The target is a DinB-like domain-containing protein.

Target sequence: MEAIISSLLELLDELYVGPASNYTWVIDRFPGHGFTKAIEQIDAEQASTPTVEGGSTIAAHTEHLRWSIRVALEFFDGKMPSPDWAESWRIREVNDQEWQKLQQELLSAYEDLRKAIAQRKDWTGQQFRQGTLALIPHAAYHLGAIKQLTIATS

Starting binder sequence: SKQEELDAALANIDKMTAQETLDFFERLQGEIKEEFKALKASGDPDEERIEELFEAGMNMYFQMLNFSFSPRGSKLDQ

Predicted starting complex, target first:
């Protein structure tokens, strides 16, 4: 179990903050950007620009990830959240201050998630294991989305 | 059970509208939360039931998360 959790954290680290070395499991080898570094390169105007009418924005995906991490953390804290699911996508546009704050909040949320996963001892719950593993493809899905949105809005 | 209700709904999800799906998940999530809170506040809580509700809540969260992957592709936008 410890070895599997260590591998899970390595993959999440790559997806959120970037690889520890020049080798990657998932993301482009060059420039090797995880989610937080990829959005640092983007200003608030670009982050607020959809590519099609009604389409998502980079800011929307960023907020959705931040929001989803904070809900998951309540489960790690032994709570039973009942989130308002519409709220995860309520942000579409951000000004400069909102964008900087959102980027900081995503990184902070990920750092808290990483600690919660690393500290957890009891992995006997099947849904808890499956749900935690699902965080990897969830992060990869949205990272892929914002990388395409970045190209299309540049 | 709450898990059995979830399993039955997922078996028929192709036949549900986006609004029906959201209404069902929000109702079930609220019921799970209310029973969980009541058991945690009990002077003699049923630990097995608390664990079952926690697992069902986790499952509900991840099913709903998958439902909300696309902001405009949600069945709520139809």
């Amino acid at each position: 179990m410890e070895a599997i959790i260590s591998s899970l954290l390595e993959l999440l680290d790559e997806l959120y903050v970037g690889p520890a070395s020049n080798y990657t499991w998932v993301i482009d080898r060059f420039p090797g950007h995880g989610f937080t570094k990829a959005i640092e390169q983007i200003d608030a105007e670009q982050a607020s620009t959809p590519t099609v009418e009604g389409g998502s924005t980079i800011a929307a995906h960023t907020e959705h990830l931040r929001w989803s991490i904070r809900v998951a953390l309540e489960f790690f804290d032994g709570k039973m959240p009942s989130p308002d699911w519409a709220e995860s996508w309520r942000i579409r546009e951000v000004n400069d201050q909102e964008w900087q704050k959102l980027q900081q909040e995503l990184l902070s949320a990920y750092e808290d998630l990483r600690k919660a996963i690393a500290q957890r001892k009891d992995w006997t719950g099947q849904q808890f294991r499956q749900g935690t593993l699902a965080l990897i493809p969830h992060a990869a899905y949205h990272l892929g989305a914002i990388k395409q949105l970045t190209i299309a809005t540049s | 059970s709450k898990q059995e209700e979830l399993d039955a709904a997922l078996a028929n999800i192709d036949k549900m509208t986006a609004q029906e799906t959201l209404d069902f998940f929000e109702r079930l999530q609220g019921e799970i939360k209310e029973e969980f809170k009541a058991l945690k506040a009990s002077g003699d809580p049923d630990e097995e039931r608390i664990e079952e509700l926690f697992e069902a809540g986790m499952n509900m969260y991840f099913q709903m998360l998958n439902f909300s992957f696309s902001p405009r592709g949600s069945k709520l936008d139809q």

All structures and outcomes here are computed rather than measured, with each effect judged at the interface of a predicted complex.

## Candidate 1

The binder receives phenylalanine 54 to valine, glutamate 55 to aspartate, leucine 65 to histidine and arginine 72 to glutamate, a set strongly disfavored by the calculation. In the starting design, which remains the parent, Phe54 rests on target Phe75, Gly78, Met80 and Phe128, Glu55 hydrogen-bonds to the backbone of target Gln126, and Leu65 touches target Trp85 and His138. Shorter or more polar side chains may fit poorly, but the candidate cannot be placed reliably enough to tell.

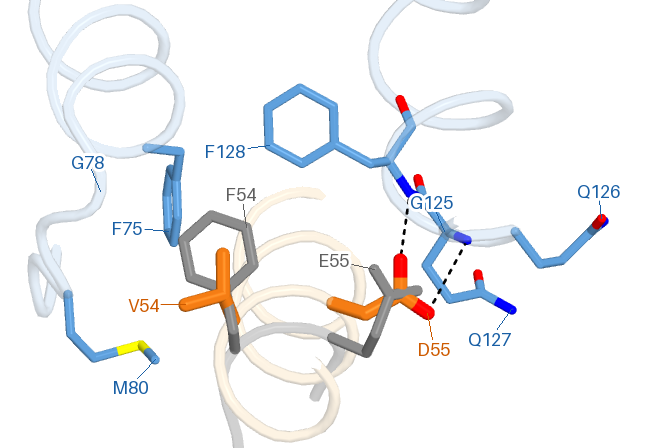
Glutamate 55 to aspartate and phenylalanine 54 to valine near target Phe75, Met80 and Gln127, with old side chains gray, new ones orange and target residues blue. Dashes in these pictures mark polar contacts in a single prediction; only those that persist from model to model count as bonds in the text.

## Candidate 2

Phenylalanine 36 to glycine, phenylalanine 54 to isoleucine, tyrosine 61 to methionine and phenylalanine 69 to arginine are together disfavored. Each edit removes an aromatic ring that touches the target in the parent. Binder Tyr61, for example, lies against target Val71, Phe75 and Trp85. Lost packing is a plausible cause, though there is no dependable pose to confirm it.

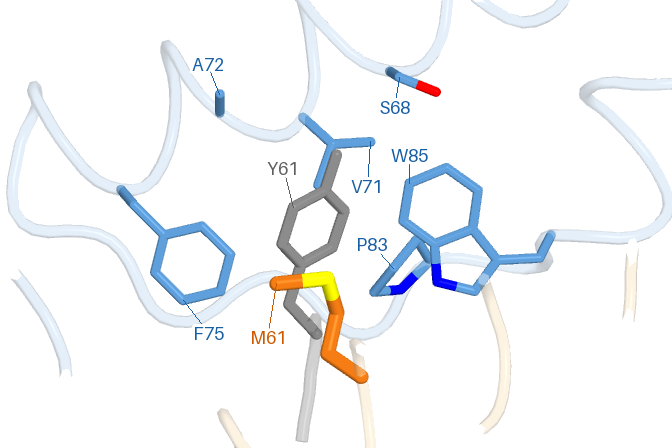
Tyrosine 61 to methionine, with target Ser68, Val71, Phe75 and Trp85.

## Candidate 3

Glycine 30 to asparagine makes little difference to the calculation and is not kept. Binder Gly30 only grazes target Ser82, whereas Asn30 hydrogen-bonds to it. A new hydrogen bond need not be a net gain, since both partners must give up bonds to water to form it.

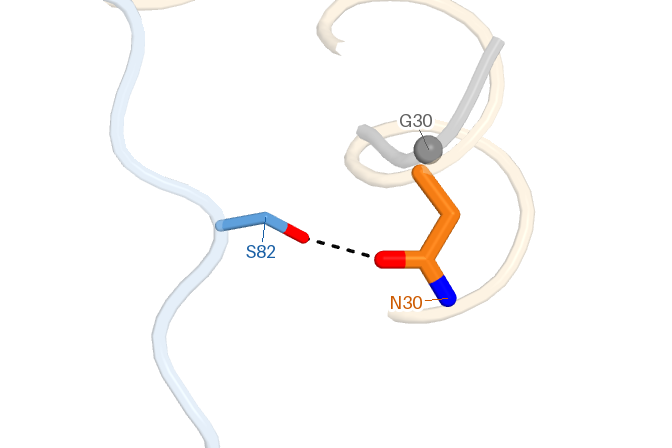
Glycine 30 to asparagine beside target Ser82.

## Candidate 4

On its own, glutamine 29 to arginine is strongly disfavored. The parent's Gln29, on the second helix, sits against target Ser82 and Trp85 and hydrogen-bonds to the tryptophan. The candidate has no trustworthy pose, so we can only infer that arginine's long, charged side chain suits this spot poorly.

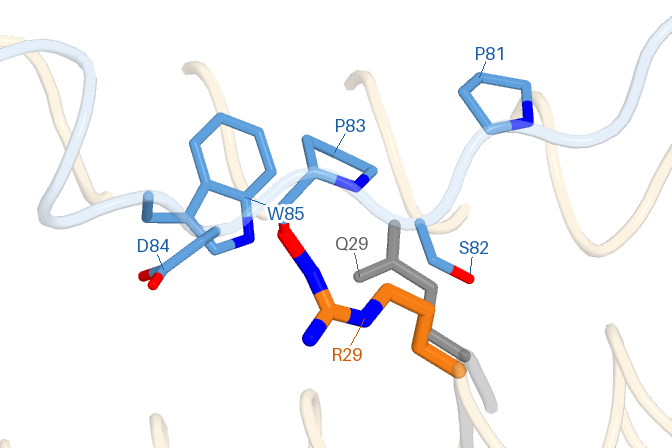
Glutamine 29 to arginine, with the target stretch from Pro81 to Trp85.

## Candidate 5

Glutamine 29 to tyrosine with phenylalanine 69 to aspartate is favored by the calculation, and this candidate becomes the parent. Binder Tyr29 trades the glutamine's contacts for packing against target Met80 and Pro83 and a hydrogen bond to the backbone of target Pro81.

Where binder Phe69 leaned on target His138 and Tyr141, Asp69 hydrogen-bonds to target His64, His138 and His142. A carboxylate is a natural partner for histidines, which can donate hydrogen bonds. Either edit, or both, could account for the gain.

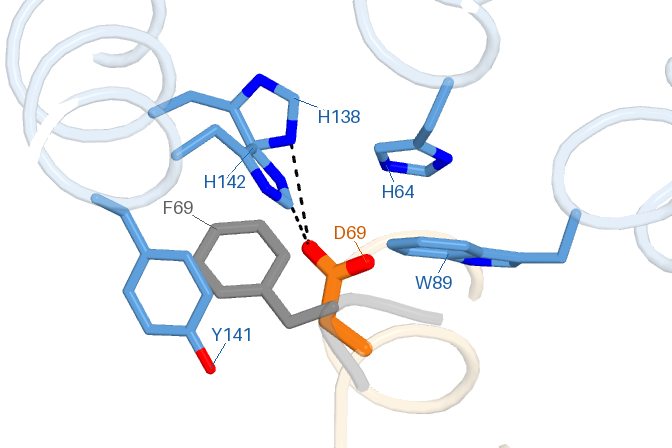
Phenylalanine 69 to aspartate among target His64, His138, Tyr141 and His142.

## Candidate 6

This candidate pairs phenylalanine 36 to tyrosine with glycine 57 to isoleucine, and the calculation strongly disfavors it. Binder Tyr36 still touches target Met80, while Ile57 presses on target Phe75 and Met80, which the glycine hardly reached. Meanwhile, binder Tyr29 and Ile32 lose target Met80, and binder Phe54 loses target Phe128. The added bulk may be displacing neighbors that already fit well.

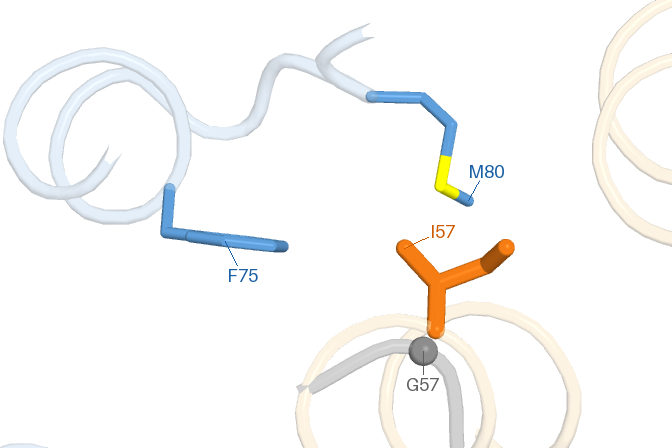
Glycine 57 to isoleucine next to target Phe75 and Met80.

## Candidate 7

Phenylalanine 36 to tryptophan, glutamate 55 to aspartate, tyrosine 61 to lysine and methionine 64 to glutamine are disfavored by a wide margin. The parent's Glu55 hydrogen-bonds to the backbone of target Gln126, Gln127 and Phe128, and the shorter Asp55 loses those bonds. Binder Lys61 gives up target Val71 and puts a charged residue beside target Phe75. Both changes look costly, while binder Trp36 and Gln64 keep their predecessors' partners.

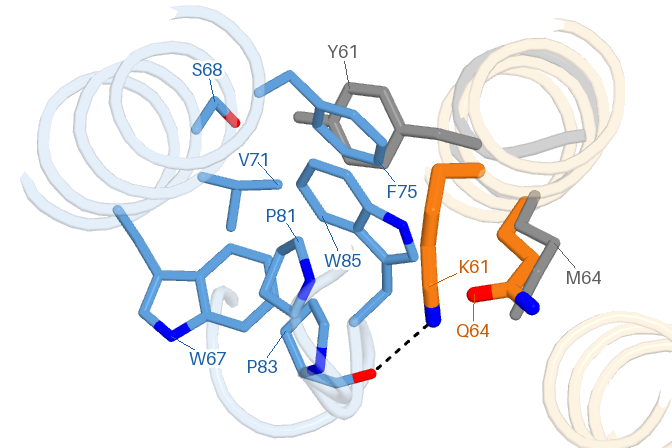
Tyrosine 61 to lysine and methionine 64 to glutamine, with target Val71, Phe75 and Trp85.

## Candidate 8

With glutamate 55 to histidine and asparagine 59 to histidine, the design is disfavored. Both histidines hydrogen-bond to target Gln127, but the bonds that binder Glu55 made to the target backbone disappear. That backbone begins a helix, where exposed amide groups typically welcome a negative charge, so histidine is probably a poor substitute.

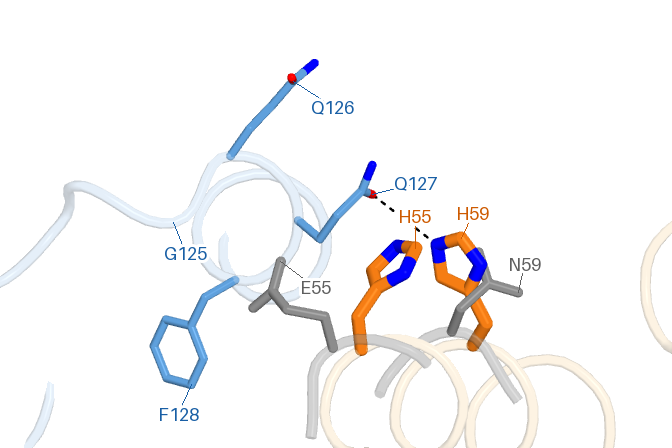
Glutamate 55 to histidine and asparagine 59 to histidine beside target Gly125 through Phe128.

## Candidate 9

The edits are phenylalanine 36 to aspartate, phenylalanine 54 to methionine, leucine 65 to valine and serine 68 to glycine, and the result is heavily disfavored. Binder Asp36 sets a charge against the nonpolar target Met80. Binder Met54 keeps target Phe75 but loses Phe128, and binder Val65 touches target Trp67 in place of Trp85 and His138. Binder Glu55 also loses some backbone bonds, so the damage may be spread widely.

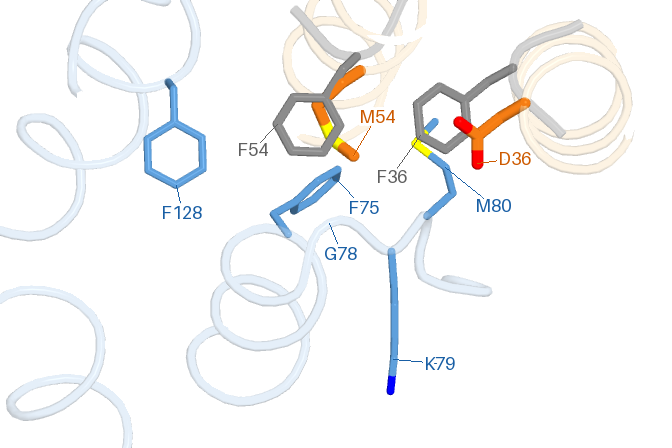
Phenylalanine 54 to methionine and phenylalanine 36 to aspartate, with target Phe75, Met80 and Phe128.

## Candidate 10

Aspartate 77 to leucine is strongly favored by the calculation and is carried forward. On the binder's fourth helix, Asp77 touched target Ala86, whereas Leu77 settles against target Trp85 and Trp89. Binder Glu26 and Ser68 also gain packing on target Trp85. As the only edit, it earns the credit, probably because a nonpolar side chain covers tryptophan rings without the cost of stripping water from a charge.

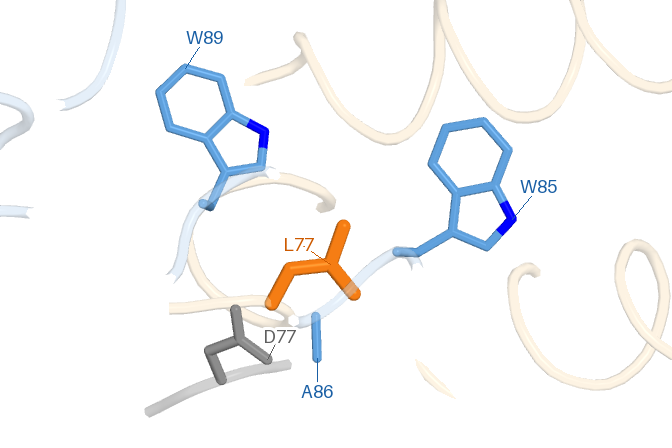
Aspartate 77 to leucine near target Trp85, Ala86 and Trp89.

## Candidate 11

Methionine 58 to phenylalanine and phenylalanine 62 to tryptophan are favored together, and both enter the parent. Binder Phe58 keeps the methionine's contacts with target Phe75, Phe128 and Gly131, now offering a ring to aromatic neighbors.

One helical turn along, binder Phe62 touched target Gly131 and Ala134. The larger Trp62 also reaches target Leu135 and His138 and hydrogen-bonds to the Gly131 backbone, using a donor that phenylalanine lacks. The shares of the two edits cannot be separated.

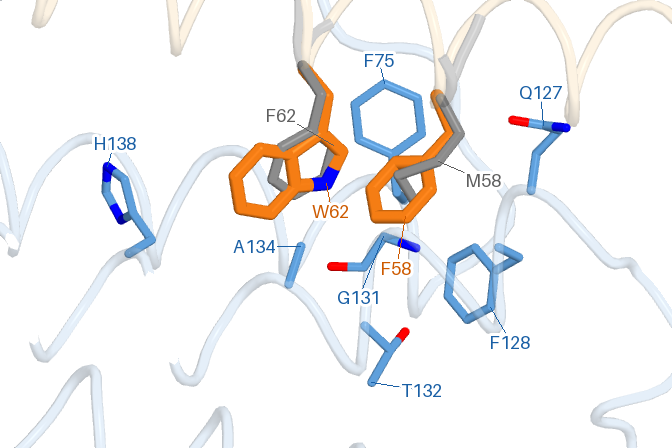
Methionine 58 to phenylalanine and phenylalanine 62 to tryptophan, with target Phe75, Phe128, Gly131 and His138.

## Candidate 12

Next come phenylalanine 58 to glutamine and tyrosine 61 to asparagine, which the calculation disfavors. Both amides still touch target Phe75, but position 58 loses target Gly131, and position 61 loses target Val71 and the bond to the backbone of target Ser68. Binder Asn61 gains a hydrogen bond to target Trp85, which apparently cannot make up for removing rings from a largely nonpolar patch.

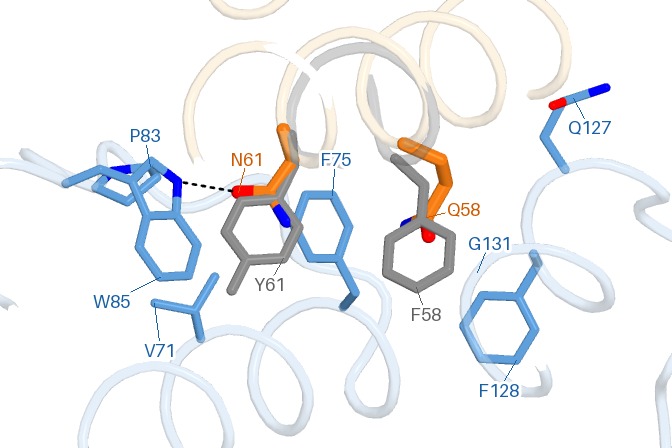
Tyrosine 61 to asparagine and phenylalanine 58 to glutamine near target Val71, Phe75, Trp85 and Phe128.

## Candidate 13

Tyrosine 29 to glutamine, phenylalanine 54 to proline, phenylalanine 58 to tyrosine and tyrosine 61 to alanine leave the design strongly disfavored. The binder shifts on the target. Of the old phenylalanine's partners, binder Pro54 keeps only target Met80, and binder Ala61 no longer reaches target Ser68 or Val71. Proline also lacks the backbone amide hydrogen that helices rely on, so it may distort the third helix.

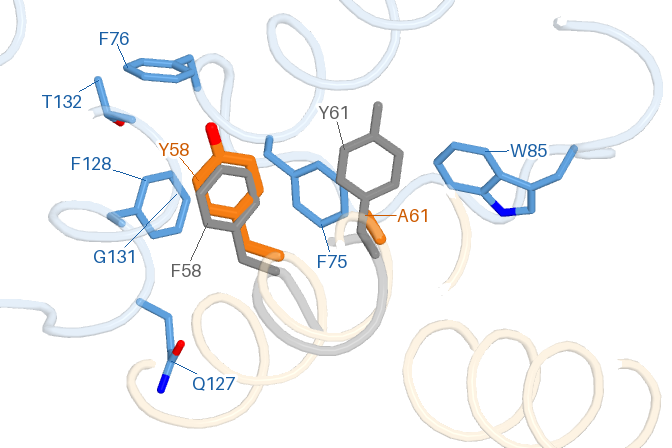
Phenylalanine 58 to tyrosine and tyrosine 61 to alanine, with target Phe75, Trp85 and Phe128.

## Candidate 14

Combining glutamate 26 to serine, phenylalanine 58 to isoleucine, aspartate 69 to proline and glutamine 78 to arginine is sharply disfavored. Again the binder moves. Its Ser26 loses target Trp85, and its Pro69 abandons the aspartate's hydrogen bonds to lie against target Ala86. Binder residue 78 leaves target Trp89 and Arg92, and its backbone now bonds to target His64 and His142. These new contacts seem a poor exchange for the parent's arrangement.

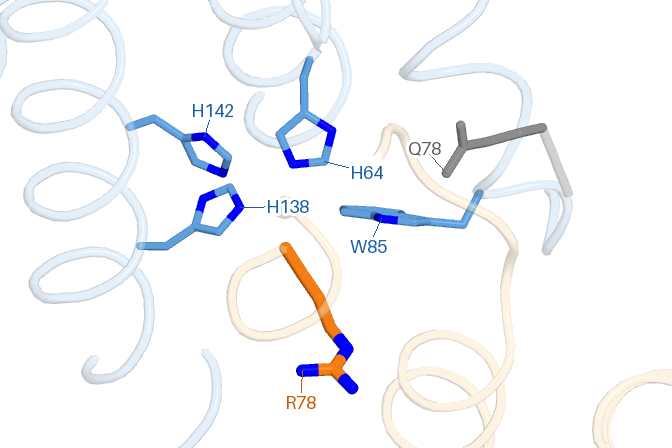
Glutamine 78 to arginine, with the old binder laid onto the new pose, near target His64, Trp85, His138 and His142.

## Candidate 15

Alanine 8 to aspartate, tyrosine 29 to glutamine, lysine 33 to alanine and tyrosine 61 to phenylalanine are neither favored nor disfavored as a set, so the parent stays. Binder position 8 has no stable target contact in either form. Binder Ala33 loses the lysine's hydrogen bond to target Ser82, while binder Gln29 gains one.

Binder Phe61 keeps target Val71, Phe75 and Trp85 but loses the bond to the backbone of target Ser68. This suggests that the ring matters more than the hydroxyl, although the edits could be offsetting one another.

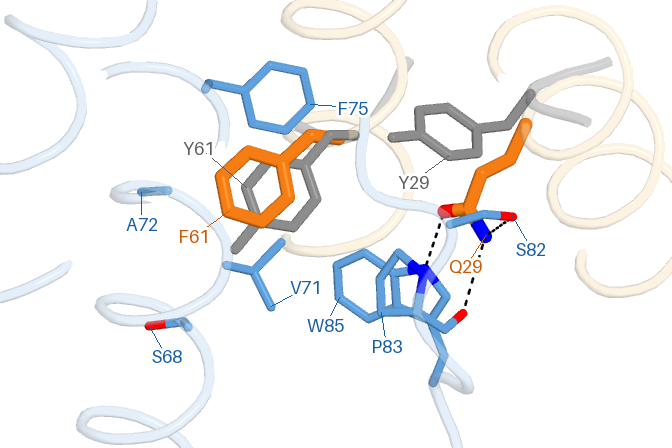
Tyrosine 61 to phenylalanine and tyrosine 29 to glutamine, with target Val71, Phe75, Ser82 and Trp85.

## Candidate 16

Tyrosine 29 to glutamine, alanine 56 to valine, methionine 64 to glycine and serine 74 to lysine are favored by the calculation, and all are kept. Binder Gln29 preserves the bond to the backbone of target Pro81 and meets target Trp85 in place of Phe75 and Met80. Binder Val56 just brushes target Gln127, Gly64 gives up most contact with target Trp85, and Lys74 touches target Trp89 as the serine did. Elsewhere, binder Gln3 gains a hydrogen bond to target Gln127. The contacts do not clearly explain the improvement.

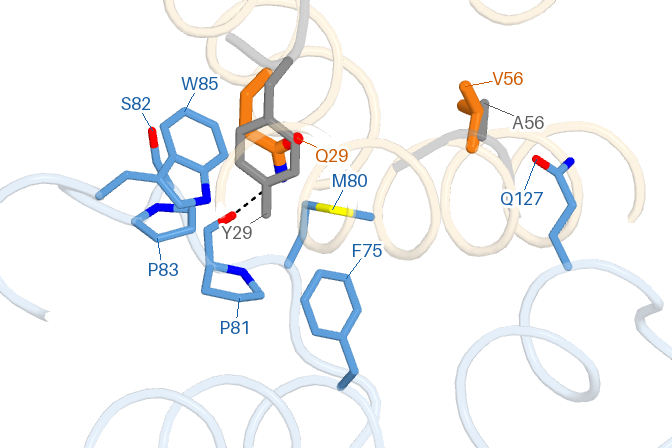
Tyrosine 29 to glutamine and alanine 56 to valine, with target Pro81, Pro83, Trp85 and Gln127.

## The resulting design

Candidate 16 ranks best overall, with a confidently predicted interface that the calculation strongly favors over the start. It carries Val56, Phe58, Trp62, Gly64, Asp69, Lys74 and Leu77, while position 29 is glutamine once more.

Final binder sequence: SKQEELDAALANIDKMTAQETLDFFERLQGEIKEEFKALKASGDPDEERIEELFEVGFNMYWQGLNFSDSPRGKKLLQ

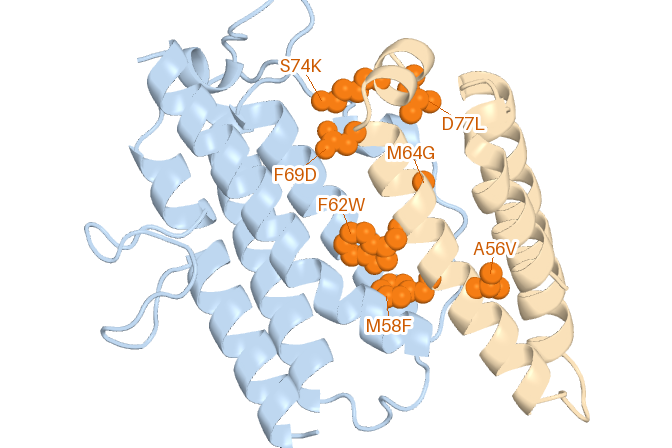
The whole final complex, with the target pale blue, the binder pale orange and side chains that differ from the start as orange spheres.

## What this target wants

The predictions favor an aromatic face on the binder's third helix. Phe54 and Phe58 cover target Phe75 and Phe128, a tyrosine or perhaps phenylalanine at 61 covers target Val71 and Phe75, and Trp62 spans target Gly131 to His138. From the second helix, binder Ile32 and Phe36 add nonpolar packing on target Met80.

Around this core, they favor polar partners: binder Glu55 for the backbone around target Gln127, and glutamine or tyrosine at 29 for the loop at target Pro81. Binder Asp69 bonds to the target histidines when introduced, but to target Tyr141 in the final model. Leucine at binder position 77 gives the clearest single gain, initially against target Trp85 and Trp89, though it ends up against Ala86.

The predictions argue against arginine at binder position 29. On the less direct evidence of combined edits, they also discourage replacing Glu55, removing the rings at 36, 54, 58 or 61, crowding position 57, and putting proline in the third helix.